# Side-chain replacements in a nanobody against an Aspergillus beta/gamma crystallin domain protein

The target is a beta/gamma crystallin 'Greek key' domain-containing protein from Aspergillus.

Target sequence: MVRLAHAFVSLLGLSPFAMAQTIPQVTLWKDMYYEGDSVQVPADNHCHALSEFQPDLTRQVSSIQIPDGIQCYLTEWECLGIIDDADTKIIGSPGISSLYNVDFNNKLVNIACLTPA

Starting nanobody, numbered sequentially along the chain: QVKLEESGGGSVQTGGSLRLTCAASGRTSGKYLAGWFRQAPGKEREFVSGISWSGSETGYADSVKGRFTISRDNAKNTVDLQMNSLKPEDTAIYYCAALFFTRYGSTYPADVYWGQGTQVTVSS

Folding the sequences together gives this model.
């Protein structure tokens, strides 16, 4: 199973859209230490639900890679609540290898990543 | 309209300390996330530290963890960055930012306000 999934990903590695990417991408990983299924989320100054992406890693993210200069706001609640303290985490580059260490493992539902102007 | 003004920059030697202050004025009647960014010559602006509205959640770039501390005082509308154990690679213009998230149709754009920056120079 896993090997077949990696083969399909390799076949898509030369898409024209990947060559022209100008918006930084944050990588969300299912497992700690940047392992398992992953998804990229744009650092476009918008709050995104993880359910917008495929694979849908809602409440399944354990590590995050963040490009230089980018910071992200993470919440297990709705986007307008991202400002409220209770469950919002603030993580900058290069990301975090284990969300378990900040009591946020498998809690991520909405994320907003800021690209400086 | 929110205005941000940074202060406290200057020149120090390696190992020294500085405290930056960001003062917000204008329409500050909402909750906002705040942070510090920096831009060294020839480099893109990068995240340094962020703080939630209540101050209970903070974030730091790995390059400054353990050396920098962010805090805020909402009664004064200020956000401070205490910078200790400064290194030459900390030399940059430091910018304060305030972030508001609003609903616009079905999207949630960030409305970001920036200060004009304060220079920090760390000599060998």
């Amino acid at each position: 199973m896993v090997r077949l999934a990696h083969a399909f990903v390799s076949l898509l590695g030369l898409s024209p859209f990947a060559m022209a990417q100008t918006i930084p991408q944050v990588t969300l990983w299912k497992d700690m230490y940047y392992e398992g299924d992953s998804v990229q989320v744009p650092a476009d100054n918008h709050c995104h639900a993880l359910s917008e992406f495929q694979p849908d890693l809602t409440r399944q993210v354990s590590s995050i890679q963040i490009p230089d200069g980018i910071q992200c706001y993470l919440t297990e609640w709705e986007c307008l609540g991202i400002i409220d303290d209770a469950d919002t985490k603030i993580i900058g580059s290069p990301g975090i290898s284990s969300l378990y260490n900040v009591d946020f493992n498998n809690k991520l539902v909405n994320i907003a990543c800021l690209t400086p102007a | 309209q929110v205005k941000l003004e940074e202060s406290g920059g200057g020149s120090v030697q390696t190992g020294g300390s500085l405290r930056l202050t960001c003062a917000a004025s204008g329409r500050t009647s909402g909750k906002y996330l705040a942070g510090w960014f920096r831009q060294a010559p020839g480099k893109e602006r990068e995240f340094v530290s962020g703080i939630s509205w209540s101050g209970s959640e903070t974030g730091y770039a790995d390059s400054v963890k353990g050396r920098f501390t962010i805090s805020r005082d909402n009664a004064k509308n200020t956000v401070d960055l205490q910078m200790n154990s400064l290194k030459p690679e900390d030399t940059a213009i430091y910018y304060c930012a305030a972030l508001f998230f609003t609903r616009y149709g079905s999207t949630y754009p960030a409305d970001v306000y920036w200060g004009q920056g304060t220079q920090v120079t760390v000599s060998s």

The structures and binding effects described here, however plausible, are computed predictions and have not been measured.

## A110R/V112F

The double replacement A110R/V112F, in the binder's CDR3, ranks lower than the starting design, which remains the baseline. Two small side chains give way to a long cation and an aromatic ring. Neither design docks reliably, so contacts cannot explain the decline.

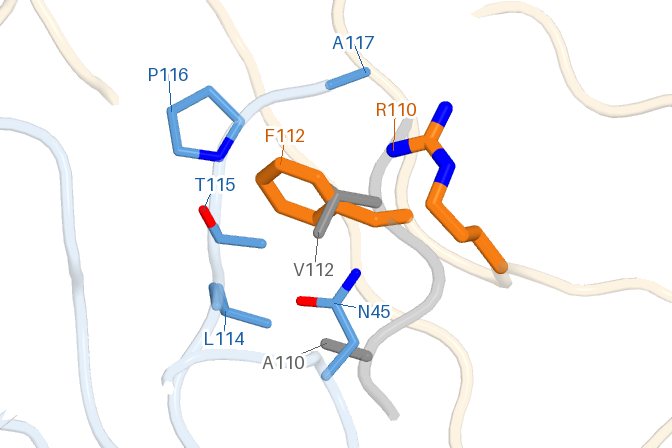
A110R/V112F near target N45 and L114 to A117, with the old binder laid onto the new pose, old side chains in gray, new ones in orange and target residues in blue. The close-ups each come from a single predicted structure, whose polar contacts are dashed; a bond that most other predictions lack is treated as absent in the text.

## Y32V/Y108M

With Y32V in CDR1 and Y108M in CDR3, predicted affinity falls. Each position loses a ring and a hydroxyl in exchange for a nonpolar side chain. The binding mode is still uncertain, and both tyrosines stay.

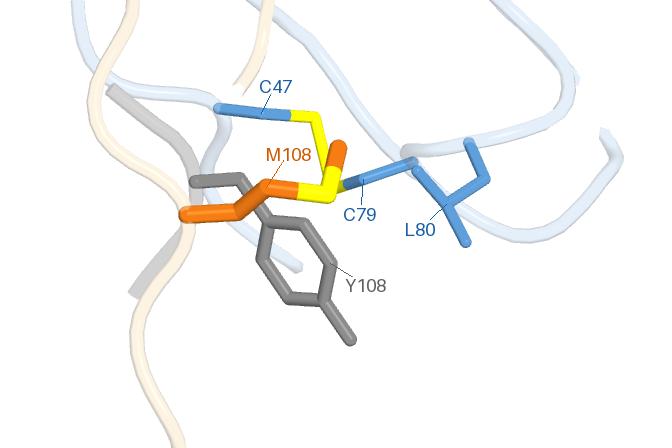
Binder Y108M beside target C47, C79 and L80.

## Y32F/Y108N

The variant Y32F/Y108N also ranks below the baseline. Phenylalanine preserves the ring at binder position 32, while asparagine makes position 108 smaller and more polar. There is no dependable pose to show which change matters, and neither is kept.

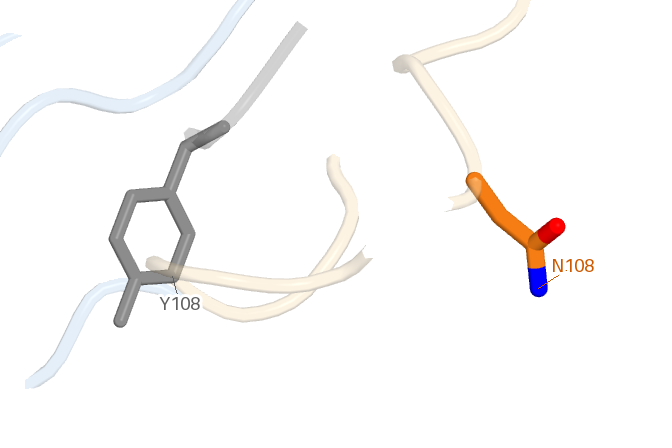
Binder Y108N, with the old binder laid onto the new pose and no target residue near enough to draw.

## Y32F/L33P

Pairing Y32F with its CDR1 neighbor L33P lowers predicted affinity. Proline restricts the backbone and removes an amide hydrogen, which could disturb the end of the loop. With the complex unresolved this is only conjecture, and the baseline stands.

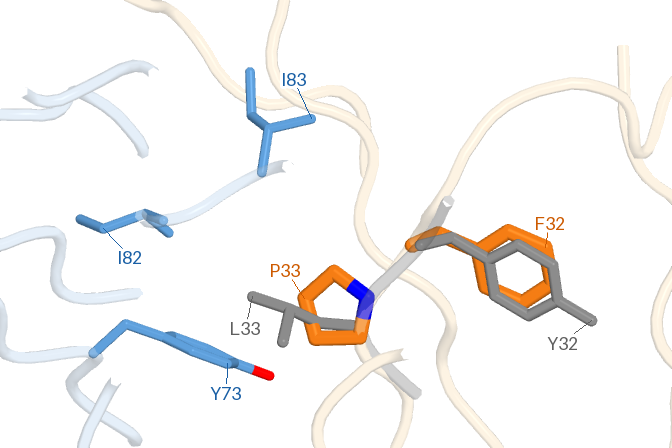
Binder Y32F/L33P near target Y73, I82 and I83.

## F101W/Y108V

The CDR3 variant F101W/Y108V ranks lower than the starting design and is set aside. One aromatic side chain grows, and another becomes short and branched. Again the binder finds no convincing placement from which to read a cause.

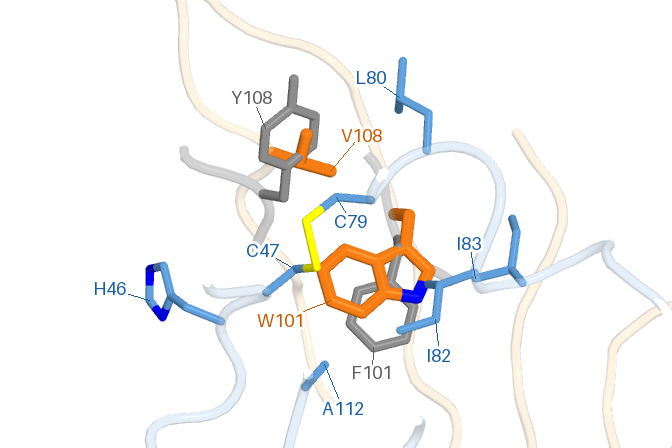
Binder F101W/Y108V among target H46, C47, C79, L80, I82, I83 and A112.

## L33I/V112W

With L33I in CDR1 and V112W in CDR3, predicted affinity rises sharply. A well-defined complex appears for the first time: binder I33 rests against target Y73 and I83, and binder W112 against L114 on a target strand.

Isoleucine only shifts a branch point, whereas tryptophan adds a broad surface suited to covering an exposed leucine. That makes W112 a plausible source of the gain, although this variant does not separate the two. Both replacements enter the baseline.

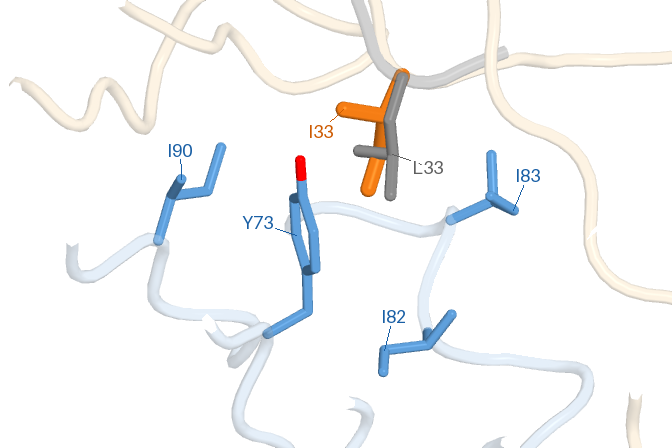
Binder L33I with target Y73, I82, I83 and I90.

## S52T/G59N

The CDR2 variant S52T/G59N ranks far below the new baseline. Binder S52 and G59 only graze target I90. After replacement, T52 lies against target T88, and N59 both touches target I90 and hydrogen-bonds to its backbone.

These local gains come with losses in the framework. Binder F37 leaves target Q71, binder R45 leaves target P116, and binder F47 loses its backbone hydrogen bond to target G69. The extra bulk in CDR2 may tilt the nanobody away from its wider footing. S52 and G59 are retained.

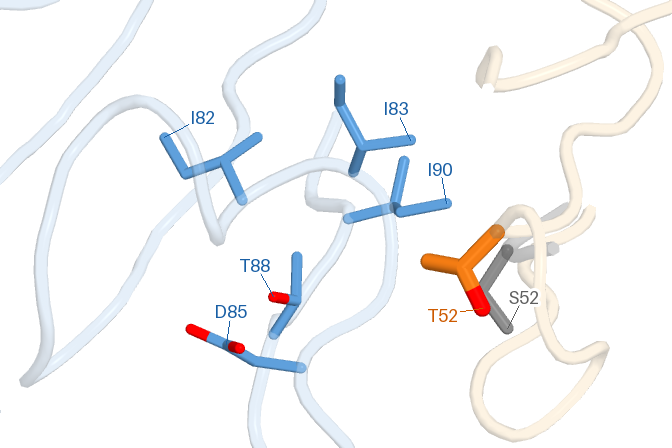
Binder S52T near target I82, I83, D85, T88 and I90.

## K31R/L99I

Combining K31R in CDR1 with L99I in CDR3 raises predicted affinity. Where binder K31 merely brushes target I83, R31 lies against target D84 and forms a salt bridge with it. Arginine's long reach and flat guanidinium group suit this loop carboxylate.

Binder I99 keeps leucine's contact with target L114 but gives up target Y73, while binder W112 extends its packing to target N45 and P116. The salt bridge, the resettled tryptophan or both may account for the gain. The pair is carried forward.

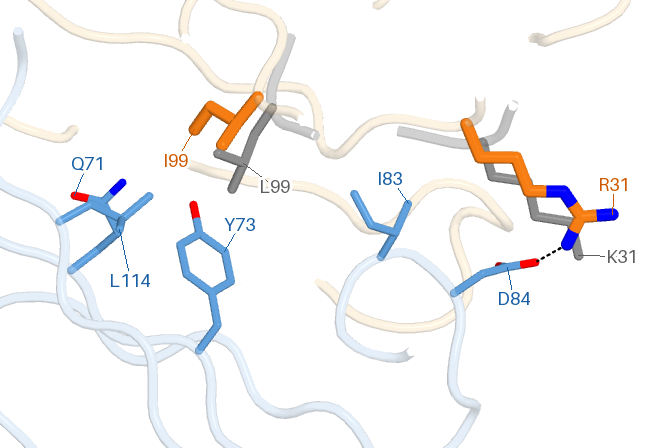
Binder K31R/L99I with target Q71, Y73, I83, D84 and L114.

## Y32F/Y108R

Predicted affinity falls steeply with Y32F/Y108R, and the complex is no longer well defined. In the baseline, binder Y32 hardly reaches target I83. Binder Y108 is much more engaged, lying on target C47, C79 and L80 and sharing a backbone hydrogen bond with C47.

A charged arginine seems a poor match for that nonpolar patch, though a contribution from Y32F cannot be excluded. The baseline is unchanged.

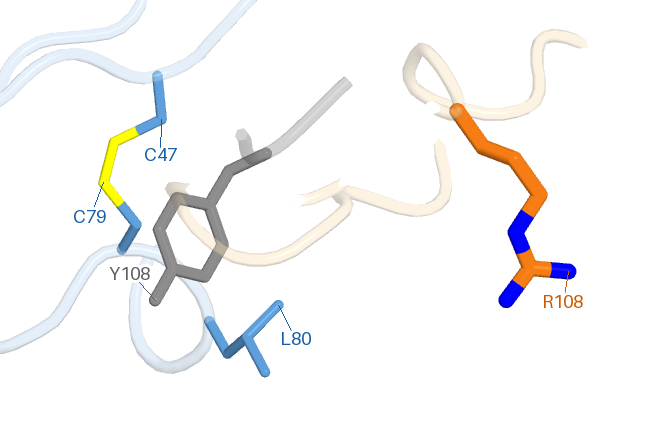
Binder Y108R near target C47, C79 and L80, with the variant laid onto the baseline pose.

## R31K/Y108G

The variant R31K/Y108G ranks far lower and has no reliable docking mode. Lysine keeps the charge at binder position 31, but it did not bridge to target D84 earlier. Glycine removes the whole side chain covering target C47, C79 and L80, and may loosen CDR3. Two contact sites are probably weakened together, and the variant is dropped.

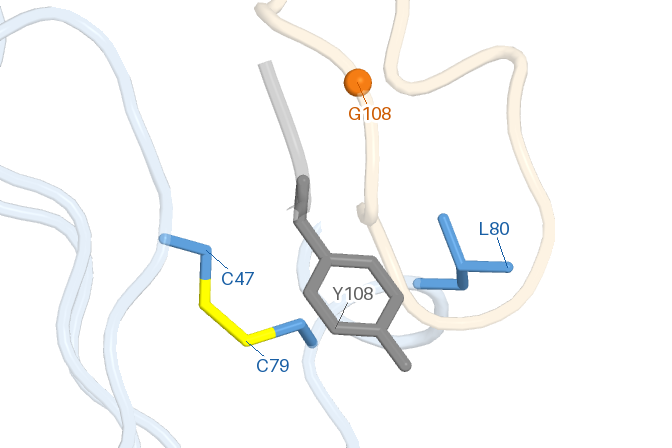
Binder Y108G laid onto the baseline pose, beside target C47, C79 and L80.

## R31S/Y108N

With R31S/Y108N, predicted affinity again falls a long way, and the pose becomes uncertain. Serine is short and neutral, so it cannot form the salt bridge to target D84. Asparagine offers a small polar amide where tyrosine presented a ring to the target's cysteines and leucine. Either loss could matter, and binder R31 and Y108 remain.

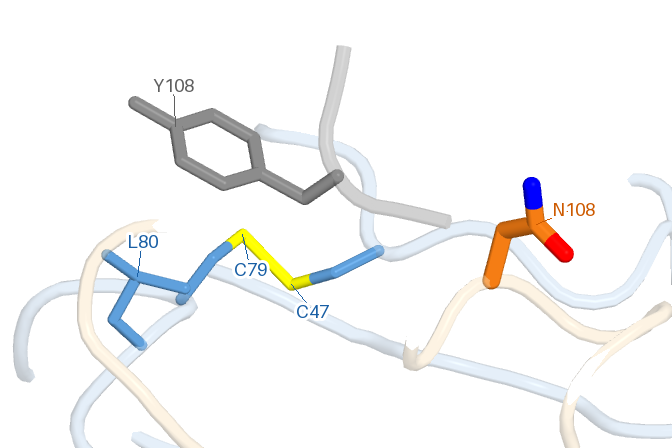
Binder Y108N by target C47, C79 and L80, with the variant placed on the baseline pose.

## P109S/W112Q

The CDR3 replacements P109S/W112Q rank far below the baseline. Binder P109 sits against target H46, whereas S109 only skims target N45 and H46. Binder Q112 retains tryptophan's hydrogen bond to target N45 and adds bonds to the backbone of target T115 and A117, but it no longer covers L114 and P116.

Farther away, binder E46 parts from target G69, and binder W53 loses its packing and backbone bond with target I83. The new hydrogen bonds apparently cannot repay the lost packing, perhaps because exposed polar groups already bond well to water. Neither replacement is kept.

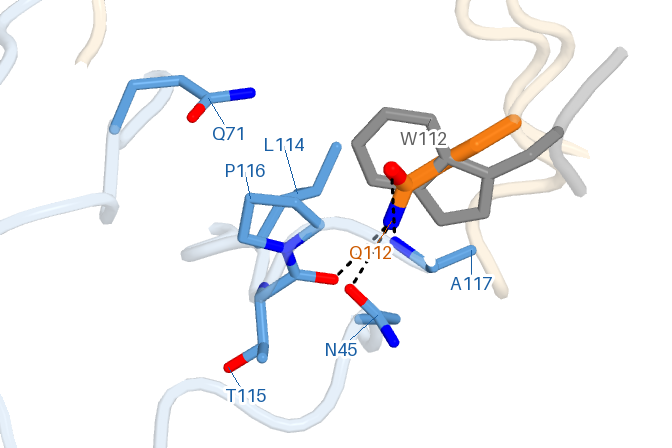
Binder W112Q among target N45, Q71 and L114 to A117.

## I33L/Y104R

The variant I33L/Y104R, which restores the original CDR1 leucine and places an arginine in CDR3, ranks higher. Binder L33 keeps isoleucine's contacts with target Y73 and I83 but not the one with I82. Binder position 104 has no consistent target contact before or after, and binder W112 loses its packing against target N45.

These contacts do not explain the improvement. The result does show that a well-defined complex can form without I33, which supports a role for W112 in the earlier gain. Both replacements join the baseline.

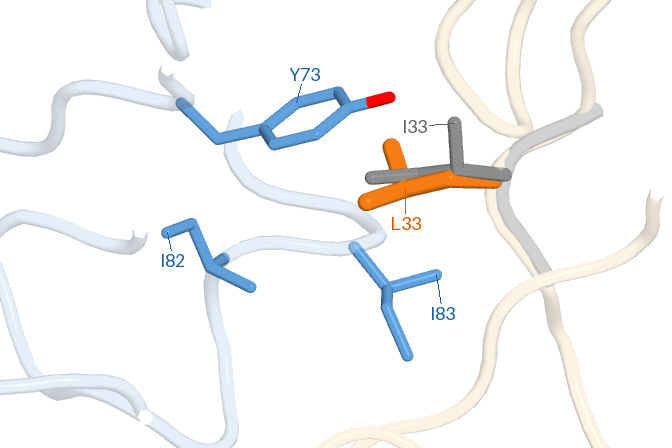
Binder I33L beside target Y73, I82 and I83.

## Y32K/Y108L

Y32K/Y108L brings a large fall in predicted affinity. Locally, little seems to change: binder K32 grazes target I83 as tyrosine did, and binder L108 keeps the backbone bond to target C47 and the packing with C47, C79 and L80.

Elsewhere, binder W53 loses its backbone bond to target I83, and binder D62 its packing against target S93. Leucine may fill the patch less fully than a ring, or lysine may unsettle CDR1 and nearby CDR2. The baseline keeps both tyrosines.

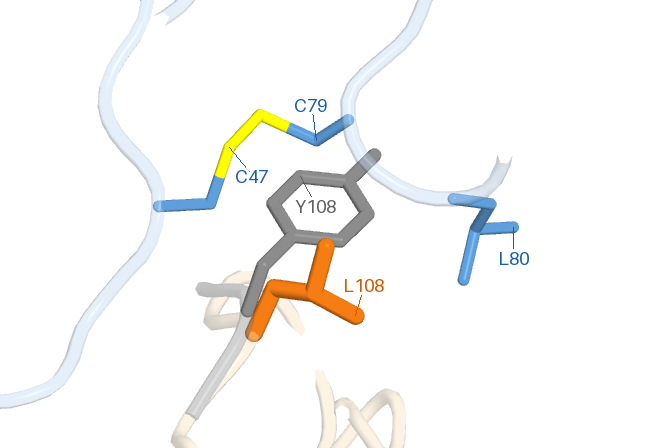
Binder Y108L with target C47, C79 and L80.

## E57Q/P109Q

With E57Q in CDR2 and P109Q in CDR3, predicted affinity is essentially unchanged. Binder Q57 gives up glutamate's salt bridge to target K89, stays against target T88, and gains packing and a backbone hydrogen bond at target A86. Binder Q109 meets target H46 as proline does, while binder F101 and Y108 both lose packing with target C47. Gains and losses appear to cancel, and the variant is not adopted.

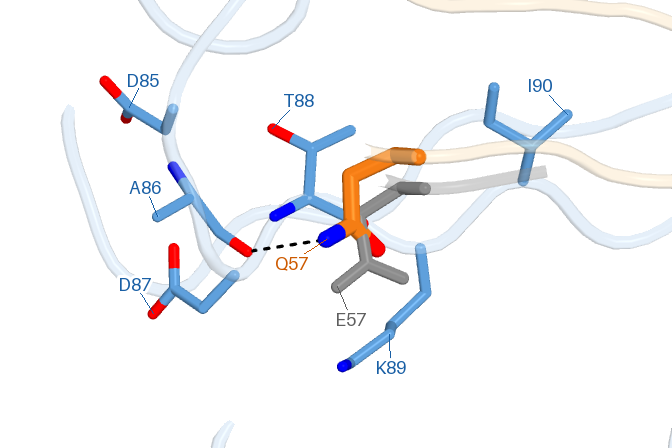
Binder E57Q beside the target segment from D85 to I90.

## K31R/L99I/Y104R/V112W

The best design overall is the baseline established by I33L/Y104R. It carries the net replacements K31R/L99I/Y104R/V112W, ranks far higher than the start and has a confidently modelled interface.

Final sequence: QVKLEESGGGSVQTGGSLRLTCAASGRTSGRYLAGWFRQAPGKEREFVSGISWSGSETGYADSVKGRFTISRDNAKNTVDLQMNSLKPEDTAIYYCAAIFFTRRGSTYPADWYWGQGTQVTVSS

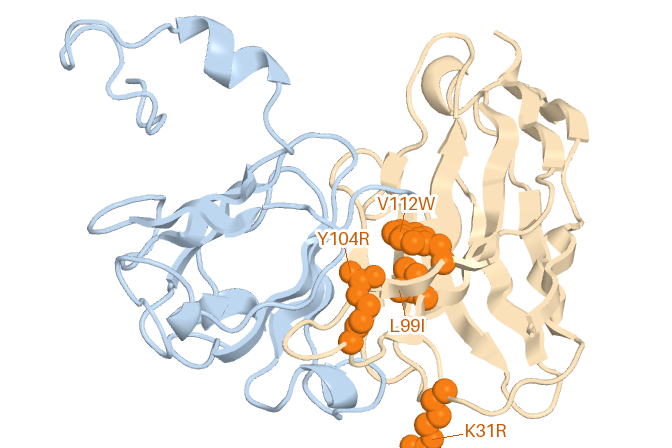
The whole final complex, with the target in pale blue, the binder in pale orange and the side chains of K31R/L99I/Y104R/V112W as orange spheres.

Against this target, the predictions favor large aromatic side chains in CDR3. Binder W112 covers target L114, P116 and A117 and hydrogen-bonds to N45. Binder Y108 covers target C47, C79 and L80, and binder F101 spans target C47, I82, I83, A112 and L114. Aliphatic residues complete the packing, with binder position 33 against target Y73 and I83 and binder position 99 against target L114.

Around this core, the favored design pairs binder R31 with target D84. The salt bridge from binder E57 to target K89 seems negotiable when other contacts replace it. Backbone hydrogen bonds from binder F47, W53, D62, Y108 and A110 help define the pose, along with packing by framework residues F37, R45, E46 and W114.

The predictions disfavor added bulk at binder positions 52 and 59 together, and the polar pair S109 and Q112. Every variant that replaces Y108 or Y32 also ranks lower, though neither is ever changed alone. They favor keeping these rings and judging each new local contact by what it costs across the rest of the interface.